# Nanobody variants against a BolA family transcriptional regulator

The target was a BolA family transcriptional regulator from a Marinimicrobia bacterium.

Target sequence: MISEIEDLIKSKMNIVKISIADFSNNHKNHPGNSGGGHYQAVIISDDFKGLSLLERHKKIYSILGDLMQNEIHAFSMKTYTSDEFKNLDAQN

Starting nanobody, numbered sequentially along the chain: EVQLVESGGGLVQPGRSLTLSCAASGFISSFDNLGWYRQAPGKQRELVAAIILLIPNMADSVKGRFTISRDNAKNSIYLQMNSLRPEDTALYYCAASDYSTRKSYWGQGTQVTVSS

Co-folded model of the target and the binder:
């Protein structure tokens, strides 16, 4: 599933780097959990330049499309441009 | 070829702390994801904490109690486990994945047992 998500996003955006971790098994006992996946991602793309955080998230959710209805229960993300991520790396 | 070796597990009382260490034979700075997984008897393996492209992320069940960190100079990844509970009892595995090769590497695991 992770490779499918990565490939879909890469097919629609110019991705500098993307990495996704699967936390699905931590949530299987929650009420309303139908067994869909819980993912956390870090996405670096200069296609985010000029977009608000909300606009970036909407762009990603739009790309994921039907996966968000059928395969993904939750998709949490942190989005960066190359310059934004470079500033984070320098602080570390 | 990268080898990962976990250490620091043991038997501890509830409420106590442990620090797990994972030593790597290769450069951990080359990996996109560094993580700690655990597997309790009769349960599926679960991701407990990960450093995703330098960003630490914790499973909800351990948030506020566990902290993941890395030391590139020592080629090591750590899991600080505080306020341990019996439900944290599991075999804990270190894992690393490489973006460019799509390869994952796993350690053999270290046992953590939380019991009175």
């Amino acid at each position: 599933m992770i490779s499918e998500i990565e490939d879909l996003i890469k097919s629609k955006m110019n991705i500098v780097k993307i990495s996704i971790a699967d936390f699905s098994n931590n949530h299987k006992n929650h009420p309303g959990n139908s067994g869909g996946g819980h993912y956390q991602a870090v996405i670096i793309s200069d296609d985010f330049k000029g977009l608000s955080l909300l606009e970036r998230h909407k762009k990603i959710y739009s790309i994921l499309g039907d996966l968000m209805q059928n395969e993904i229960h939750a998709f949490s993300m942190k989005t960066y441009t190359s310059d934004e991520f470079k500033n984070l790396d320098a602080q570390n | 070829e990268v080898q990962l070796v976990e250490s620091g597990g043991g038997l501890v009382q509830p409420g106590r702390s442990l620090t797990l260490s994972c030593a790597a034979s290769g450069f951990i700075s080359s990996f996109d994801n560094l993580g700690w997984y655990r597997q309790a008897p009769g349960k599926q393996r679960e991701l407990v904490a990960a450093i995703i492209l330098l960003i630490p992320n914790m499973a909800d069940s351990v948030k506020g109690r566990f902290t993941i960190s890395r030391d590139n100079a020592k080629n090591s990844i750590y899991l600080q486990m505080n306020s341990l509970r019996p439900e944290d009892t599991a075999l804990y595995y270190c894992a690393a994945s490489d973006y460019s090769t799509r390869k994952s590497y796993w350690g053999q695991g270290t046992q953590v047992t939380v019991s009175s």

All structures and binding outcomes here were computed predictions, and none was measured experimentally.

## CDR2 against the target's strands

Predicted affinity for the Leu53→Asp/Ala59→Val mutant went down sharply. In the starting binder, Leu53 of CDR2 lay against the target's strand residues Lys17, Ile18, Ser19 and Val42, while Ala59 touched the target's loop residue Phe23. The mutant could not be placed reliably on the target, so there were no new contacts to read, and the pair alone did not show which replacement was responsible. The starting design remained the parent sequence.

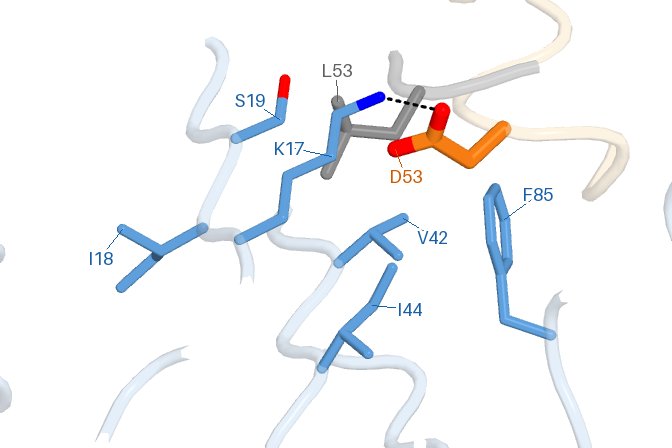
Binder Leu53→Asp is shown with the old side chain in gray, the new one in orange, and target residues including Lys17, Ile18, Ser19 and Val42 in blue. Each close-up shows one of several predicted models, with close polar atoms joined by dashes; only those that persist from model to model count as bonds in the text.

On its own, the Leu53→Asp replacement greatly decreased the binder's predicted affinity, and it was discarded. Again no dependable binding mode emerged, so aspartate was enough to do the damage without Val59. The likely reason was that a short, charged side chain gave up the leucine's packing and was costly to strip of water beside the target's Ile18 and Val42.

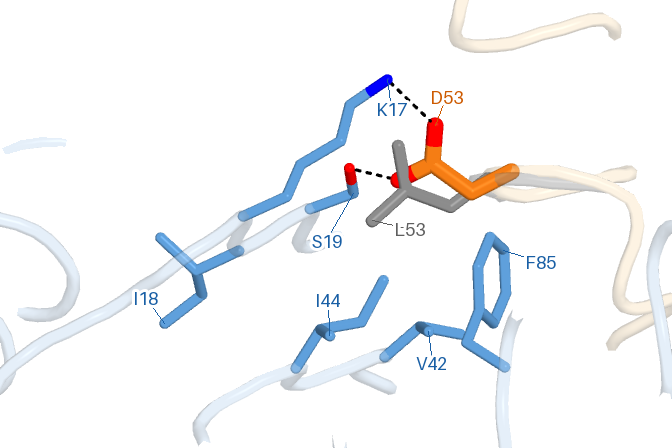
Binder Leu53→Asp is shown with target Lys17, Ile18, Ser19, Val42, Ile44 and Phe85.

## The CDRs around the target's Ser19 and C-terminal helix

The Asn33→Ile/Leu54→Ile mutant's modelled grip on the target was far tighter than before, and it became the parent sequence. In CDR1, Asn33 had hydrogen-bonded to the target's Ser19 and the backbone of Ile20, whereas Ile33 packed against target Ala21. In CDR2, Ile54 kept the leucine's contacts with Phe85 and Asp89 on the target's C-terminal helix and added Leu88. The backbones of binder Pro56 and Met58 also gained hydrogen bonds to target Lys78 and Gln40, respectively. Better nonpolar packing may have seated the whole loop more snugly, though neither replacement could be credited separately.

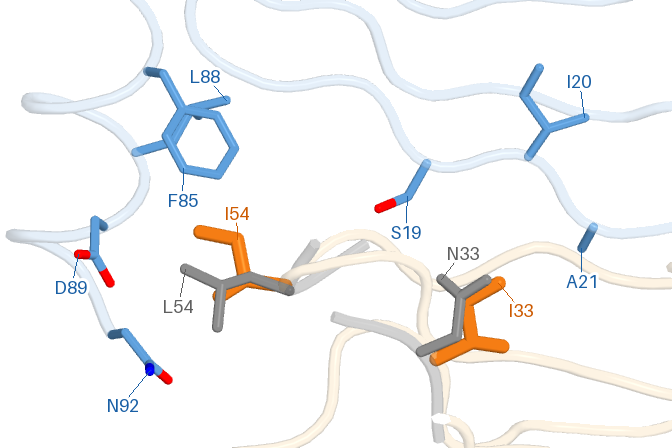
Binder Asn33→Ile/Leu54→Ile is shown with target Ser19, Ile20, Ala21, Phe85, Leu88 and Asp89.

Once Tyr99→Asp was introduced in CDR3, the predicted interaction strengthened, and the replacement was carried forward. The tyrosine had hydrogen-bonded to target Lys10. The aspartate instead formed a salt bridge with target Lys17 and a hydrogen bond to Ser19 on the same strand, and binder Ile55 picked up a contact with target Phe85. The new carboxylate sat close to the target's Glu6, but the gains apparently outweighed that repulsion.

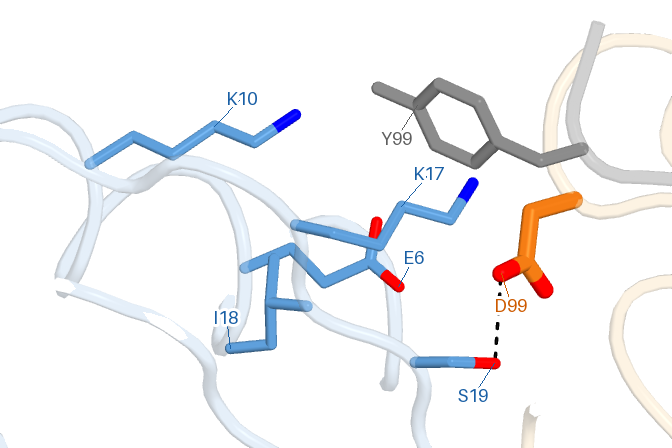
Binder Tyr99→Asp is shown with target Glu6, Lys10, Lys17 and Ser19.

The Ile54→Arg/Met58→Tyr mutant was predicted to bind about as tightly as the parent sequence, which was retained. Arg54 still leaned on target Phe85 and made a salt bridge with Asp89, but no longer touched Leu88. Binder position 58 held target Gln40 through its backbone, which tyrosine could do just as methionine had. Elsewhere, binder Leu53 lost target Phe85 and binder Asp99 lost its salt bridge, so the gains and losses may have cancelled.

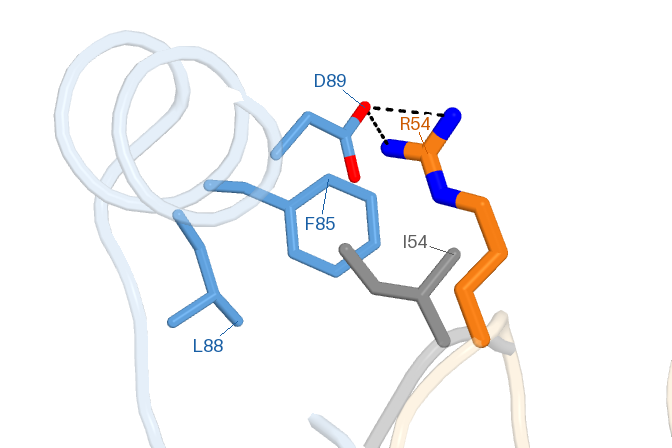
Binder Ile54→Arg is shown with target Phe85, Leu88 and Asp89.

Predicted affinity for the Ile33→Phe/Pro56→Tyr mutant fell steeply, and neither replacement was kept. Phe33 rested on target Ala21 as isoleucine had, but Tyr56 found no lasting partner, and the proline's backbone hydrogen bond to target Lys78 was gone. Binder Asp32 and Leu47 gained contacts along the target's Lys17–Ala21 strand, while in CDR2 Ile54 lost target Asp89 and Ile55 lost target Tyr80 and Phe85. This suggested that CDR2 had shifted, through extra bulk at 33, loss of the proline's rigidity, or both.

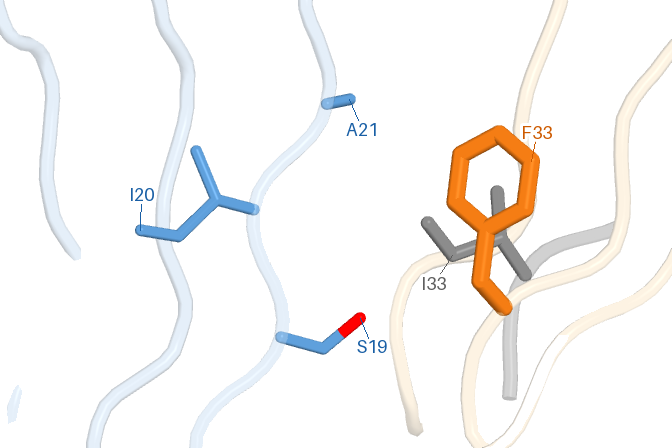
Binder Ile33→Phe is shown with target Ser19, Ile20 and Ala21.

## CDR2 and CDR3 across the sheet and its edges

Within the binder, Ile52→His/Asn57→Tyr greatly decreased predicted affinity, leaving the parent sequence unchanged. Ile52 had sat on the target's Ser19, Ala21, Gln40 and Val42. Histidine kept all of these, reached Ile20, and added hydrogen bonds to Ser19 and Gln40. Tyr57 stayed against target Phe23 but lacked the asparagine's hydrogen bond to target Lys78. The backbone hydrogen bonds from binder Pro56 and Met58 disappeared too, as did the contact of Ile55 with target Phe85. The larger side chains may have made their contacts at the expense of the rest of the loop.

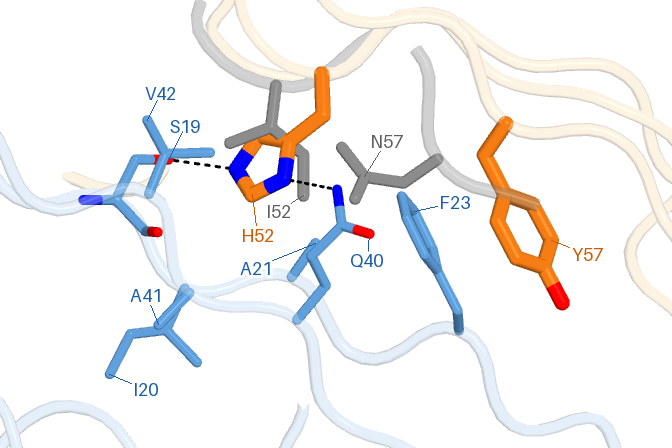
Binder Ile52→His/Asn57→Tyr is shown with target Ser19, Ala21, Phe23, Gln40 and Val42.

The computed grip of the Met58→Tyr/Asp99→Tyr mutant was looser than that of the parent sequence, and it was set aside. Tyr58 preserved the backbone hydrogen bond to target Gln40. Tyr99 gave up the aspartate's bonds to target Lys17 and Ser19 and made no persistent contact in return. Because Tyr58 had been tolerated alongside Arg54, and aspartate had already outperformed tyrosine at 99, the reversion was the likelier cause.

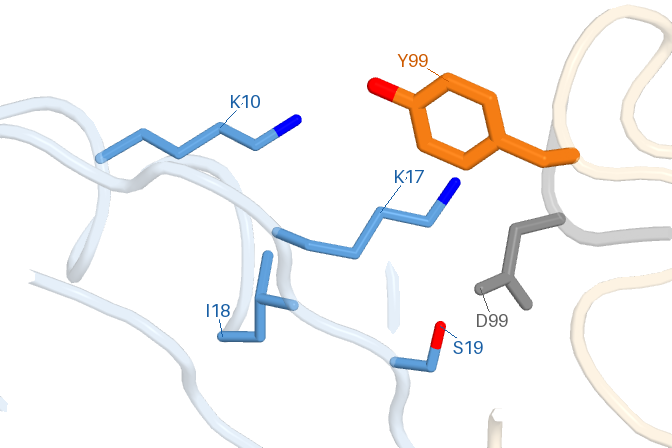
Binder Asp99→Tyr is shown with target Lys10, Lys17, Ile18 and Ser19.

With Ala59→Tyr introduced, the predicted interaction weakened greatly, so alanine stayed. The tyrosine kept the contact with target Phe23, packed against target Asn26 and hydrogen-bonded to its backbone. However, binder Met58 lost its bond to target Gln40, and binder Asp99 its salt bridge with target Lys17. The ring was probably too large for this site and could be accommodated only by moving the binder.

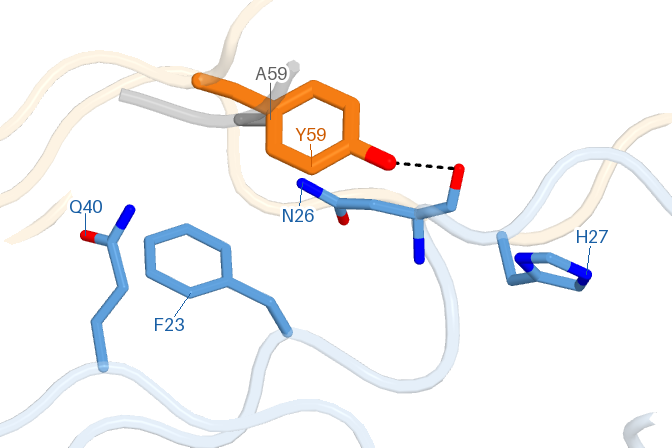
Binder Ala59→Tyr is shown with target Phe23, Asn26, His27 and Gln40.

The complex carrying Ile54→Arg alone was predicted to be about as tight as that of the parent sequence, and isoleucine was retained. Arginine exchanged packing against the target's Phe85, Leu88 and Asp89 for a salt bridge with Asp89. As before, binder Leu53 lost target Phe85 and binder Asp99 lost its salt bridge. The helix thus seemed to accept either nonpolar packing or charge pairing, and the match with the earlier double mutant implied that Tyr58 had mattered little.

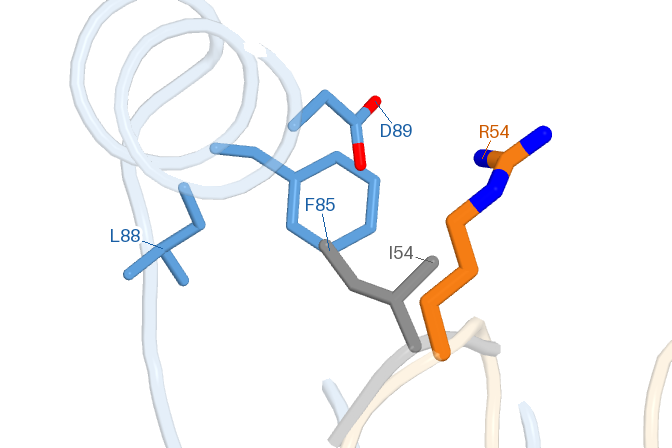
Binder Ile54→Arg is shown beside target Phe85, Leu88 and Asp89.

Predicted affinity for the Ile55→Met/Ala59→Glu mutant went down, and it was not taken further. Met55 kept the isoleucine's contacts with target Val42, Lys78 and Tyr80, but reached Leu88 instead of Phe85. Glu59 touched target Asn26 as well as Phe23 without finding a salt bridge. Either the more flexible methionine or an unpaired charge beside an aromatic ring could have been costly, and the contacts did not settle which.

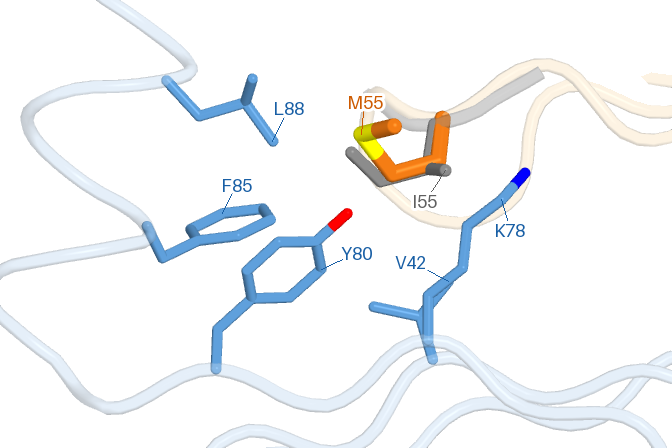
Binder Ile55→Met is shown with target Val42, Lys78, Tyr80, Phe85 and Leu88.

The Ala50→Ser/Asp99→Phe replacements severely decreased the binder's predicted affinity and were dropped. In the parent sequence, Ala50 of CDR2 lay against target Phe23, and Asp99 bonded to target Lys17 and Ser19. The mutant's placement was too uncertain to interpret. Putting a hydroxyl into a nonpolar contact and removing the lysine's charged partner were both plausible penalties.

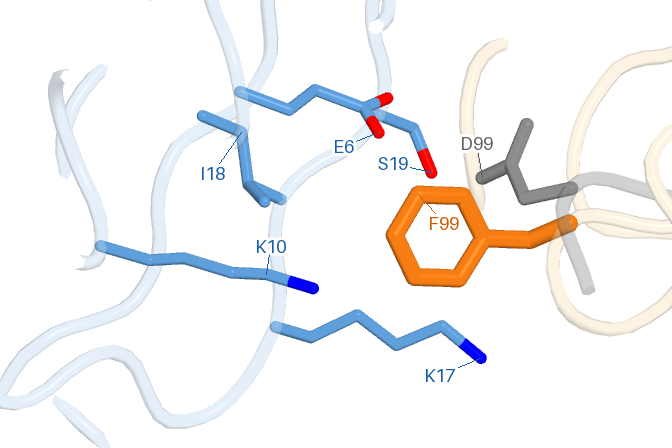
Binder Asp99→Phe is shown with target Glu6, Lys10, Lys17 and Ser19.

## Around the target's Ala21, Gln40 and Val42

The Ile52→Val/Met58→Leu mutant's predicted grip was neither appreciably tighter nor looser, so the parent sequence stood. The smaller Val52 kept target Ser19 and Val42 but lost Ala21 and Gln40, and Leu58 only grazed target Phe23 and Gln40, without the backbone hydrogen bond. CDR2 also lost its hydrogen bonds to target Lys78 and the contact of Ile55 with target Phe85. Meanwhile, the binder's framework residues Lys43 and Gln44 engaged target Asn29, which may have compensated.

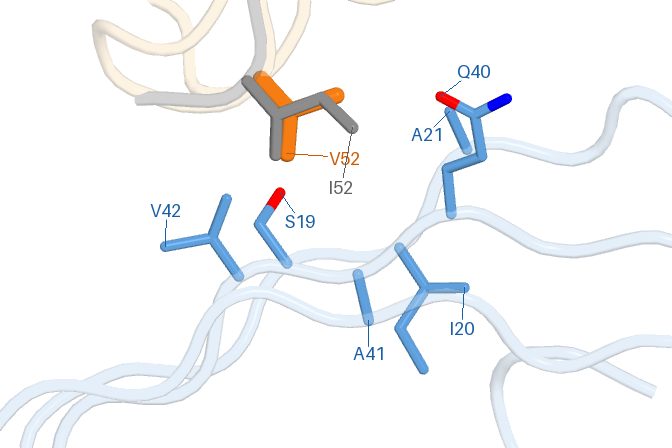
Binder Ile52→Val is shown with target Ser19, Ala21, Gln40 and Val42.

Once Ile52→Leu was introduced, the modelled interaction weakened, and isoleucine was kept. Leucine still covered the target's Ser19, Ala21 and Val42, but touched Ala41 in place of Gln40. Binder Ile33 came off target Ala21, Asn57 lost its hydrogen bond to target Lys78, and Asp99 lost its salt bridge. Since the two side chains are isomers, the result pointed to shape, with branching next to the backbone apparently fitting these strands better.

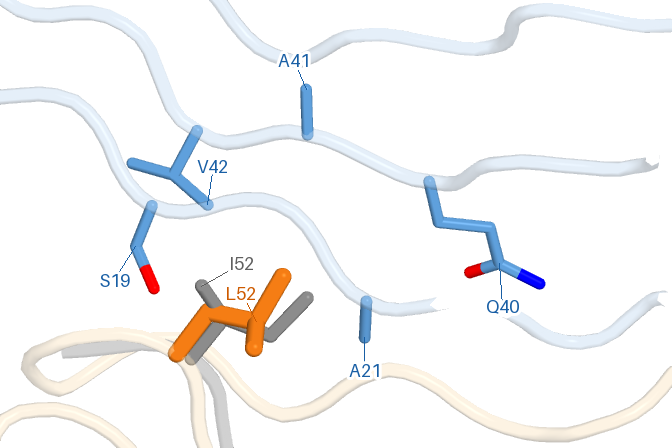
Binder Ile52→Leu is shown with target Ser19, Ala21, Gln40, Ala41 and Val42.

The Asn57→Gly/Ser104→Thr mutant was predicted to bind more tightly than the parent sequence and took its place. Asn57 had packed against target Phe23 and hydrogen-bonded to Lys78, whereas glycine merely brushed Phe23 and Gln40. Position 104 in CDR3 had no stable target contact before or after. Binder Ile55 and Pro56 let go of target Lys78, and Ile55 of target Phe85, while framework Lys43, Gln44 and Glu46 all engaged target Asn29. Glycine may have let CDR2 relax and the framework approach, although its effect was not separated from that of Thr104.

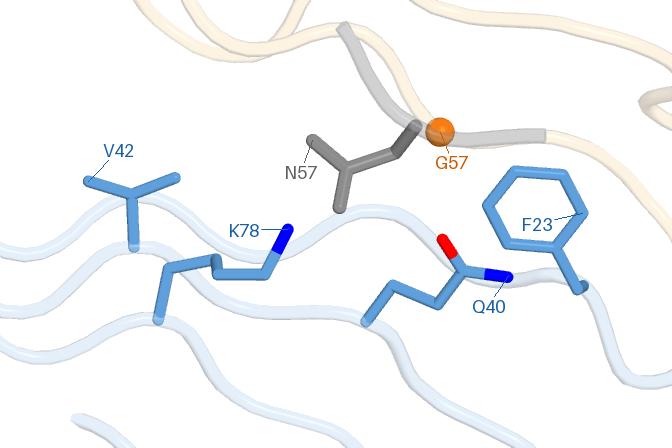
Binder Asn57→Gly is shown with target Phe23, Gln40, Val42 and Lys78.

Predicted affinity for the Ile33→Phe/Met58→Leu mutant went down relative to this new parent sequence, and it was rejected. Locally little changed: Phe33 still met target Ala21, and Leu58 kept the backbone bond to target Gln40. Farther away, binder Asp99 lost its hold on target Lys17 and Ser19. New contacts from binder Asp32, Ile55 and Arg102 to target Ser19, Lys78 and Asp7, respectively, evidently did not make up the difference. Both mutants containing Phe33 fared worse, which cast suspicion on its bulk, but it was never tested alone.

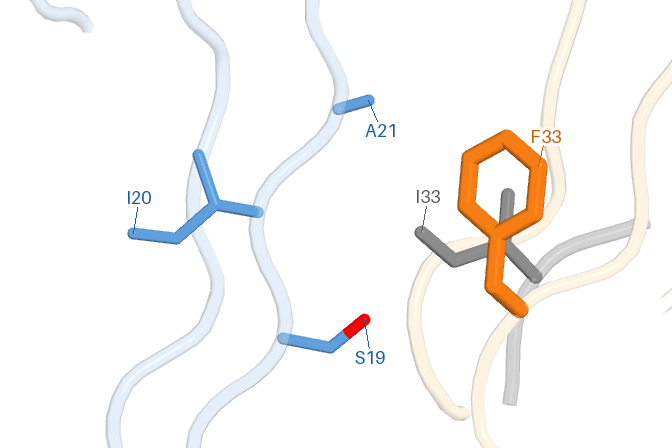
Binder Ile33→Phe is shown beside target Ser19, Ile20 and Ala21.

## The whole interface

The best design overall carried Asn33→Ile/Leu54→Ile/Asn57→Gly/Tyr99→Asp/Ser104→Thr. It had a confidently modelled interface and was predicted to bind far better than the starting nanobody.

Final sequence: EVQLVESGGGLVQPGRSLTLSCAASGFISSFDILGWYRQAPGKQRELVAAIILIIPGMADSVKGRFTISRDNAKNSIYLQMNSLRPEDTALYYCAASDDSTRKTYWGQGTQVTVSS

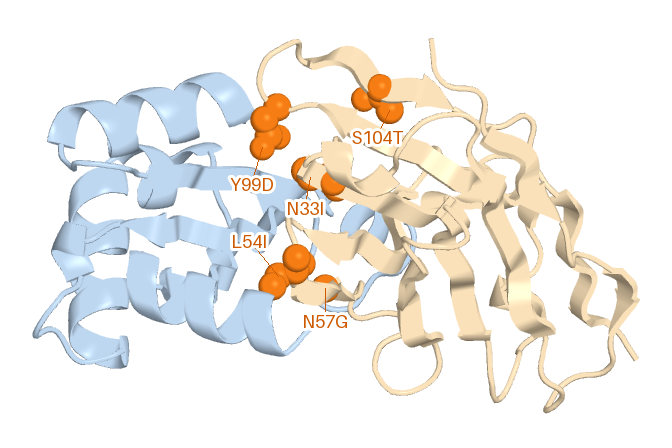
The final complex is shown with the target in pale blue, the binder in pale orange, and the side chains that differ from the start as orange spheres.

The predictions favored a nonpolar stretch at binder positions 52 to 55, spanning the target's strands around Val42 and its helix around Phe85. That meant a β-branched residue at 52, leucine at 53, and isoleucine at 54 and 55, with arginine an even trade at 54. Alongside this core they favored aspartate at 99, paired with target Lys17 and Ser19, and small alanines at 50 and 59 near target Phe23. Isoleucine at 33, over target Ala21, and glycine at 57 were also favored, though each arrived with a second replacement. Binder position 58 bonded through its backbone and appeared tolerant, while framework residues 43 to 46 supplied polar contacts around target Asn25 and Asn29.

The clearest things to avoid in the binder were aspartate at 53, tyrosine at 59, leucine at 52 and tyrosine in place of Asp99. Aromatic residues at 33, 52, 56 and 57 were disfavored too, on the evidence of double mutants only. Extra contacts at one side chain often came with losses elsewhere, so the predictions rewarded the fit of the whole interface more than any single new bond.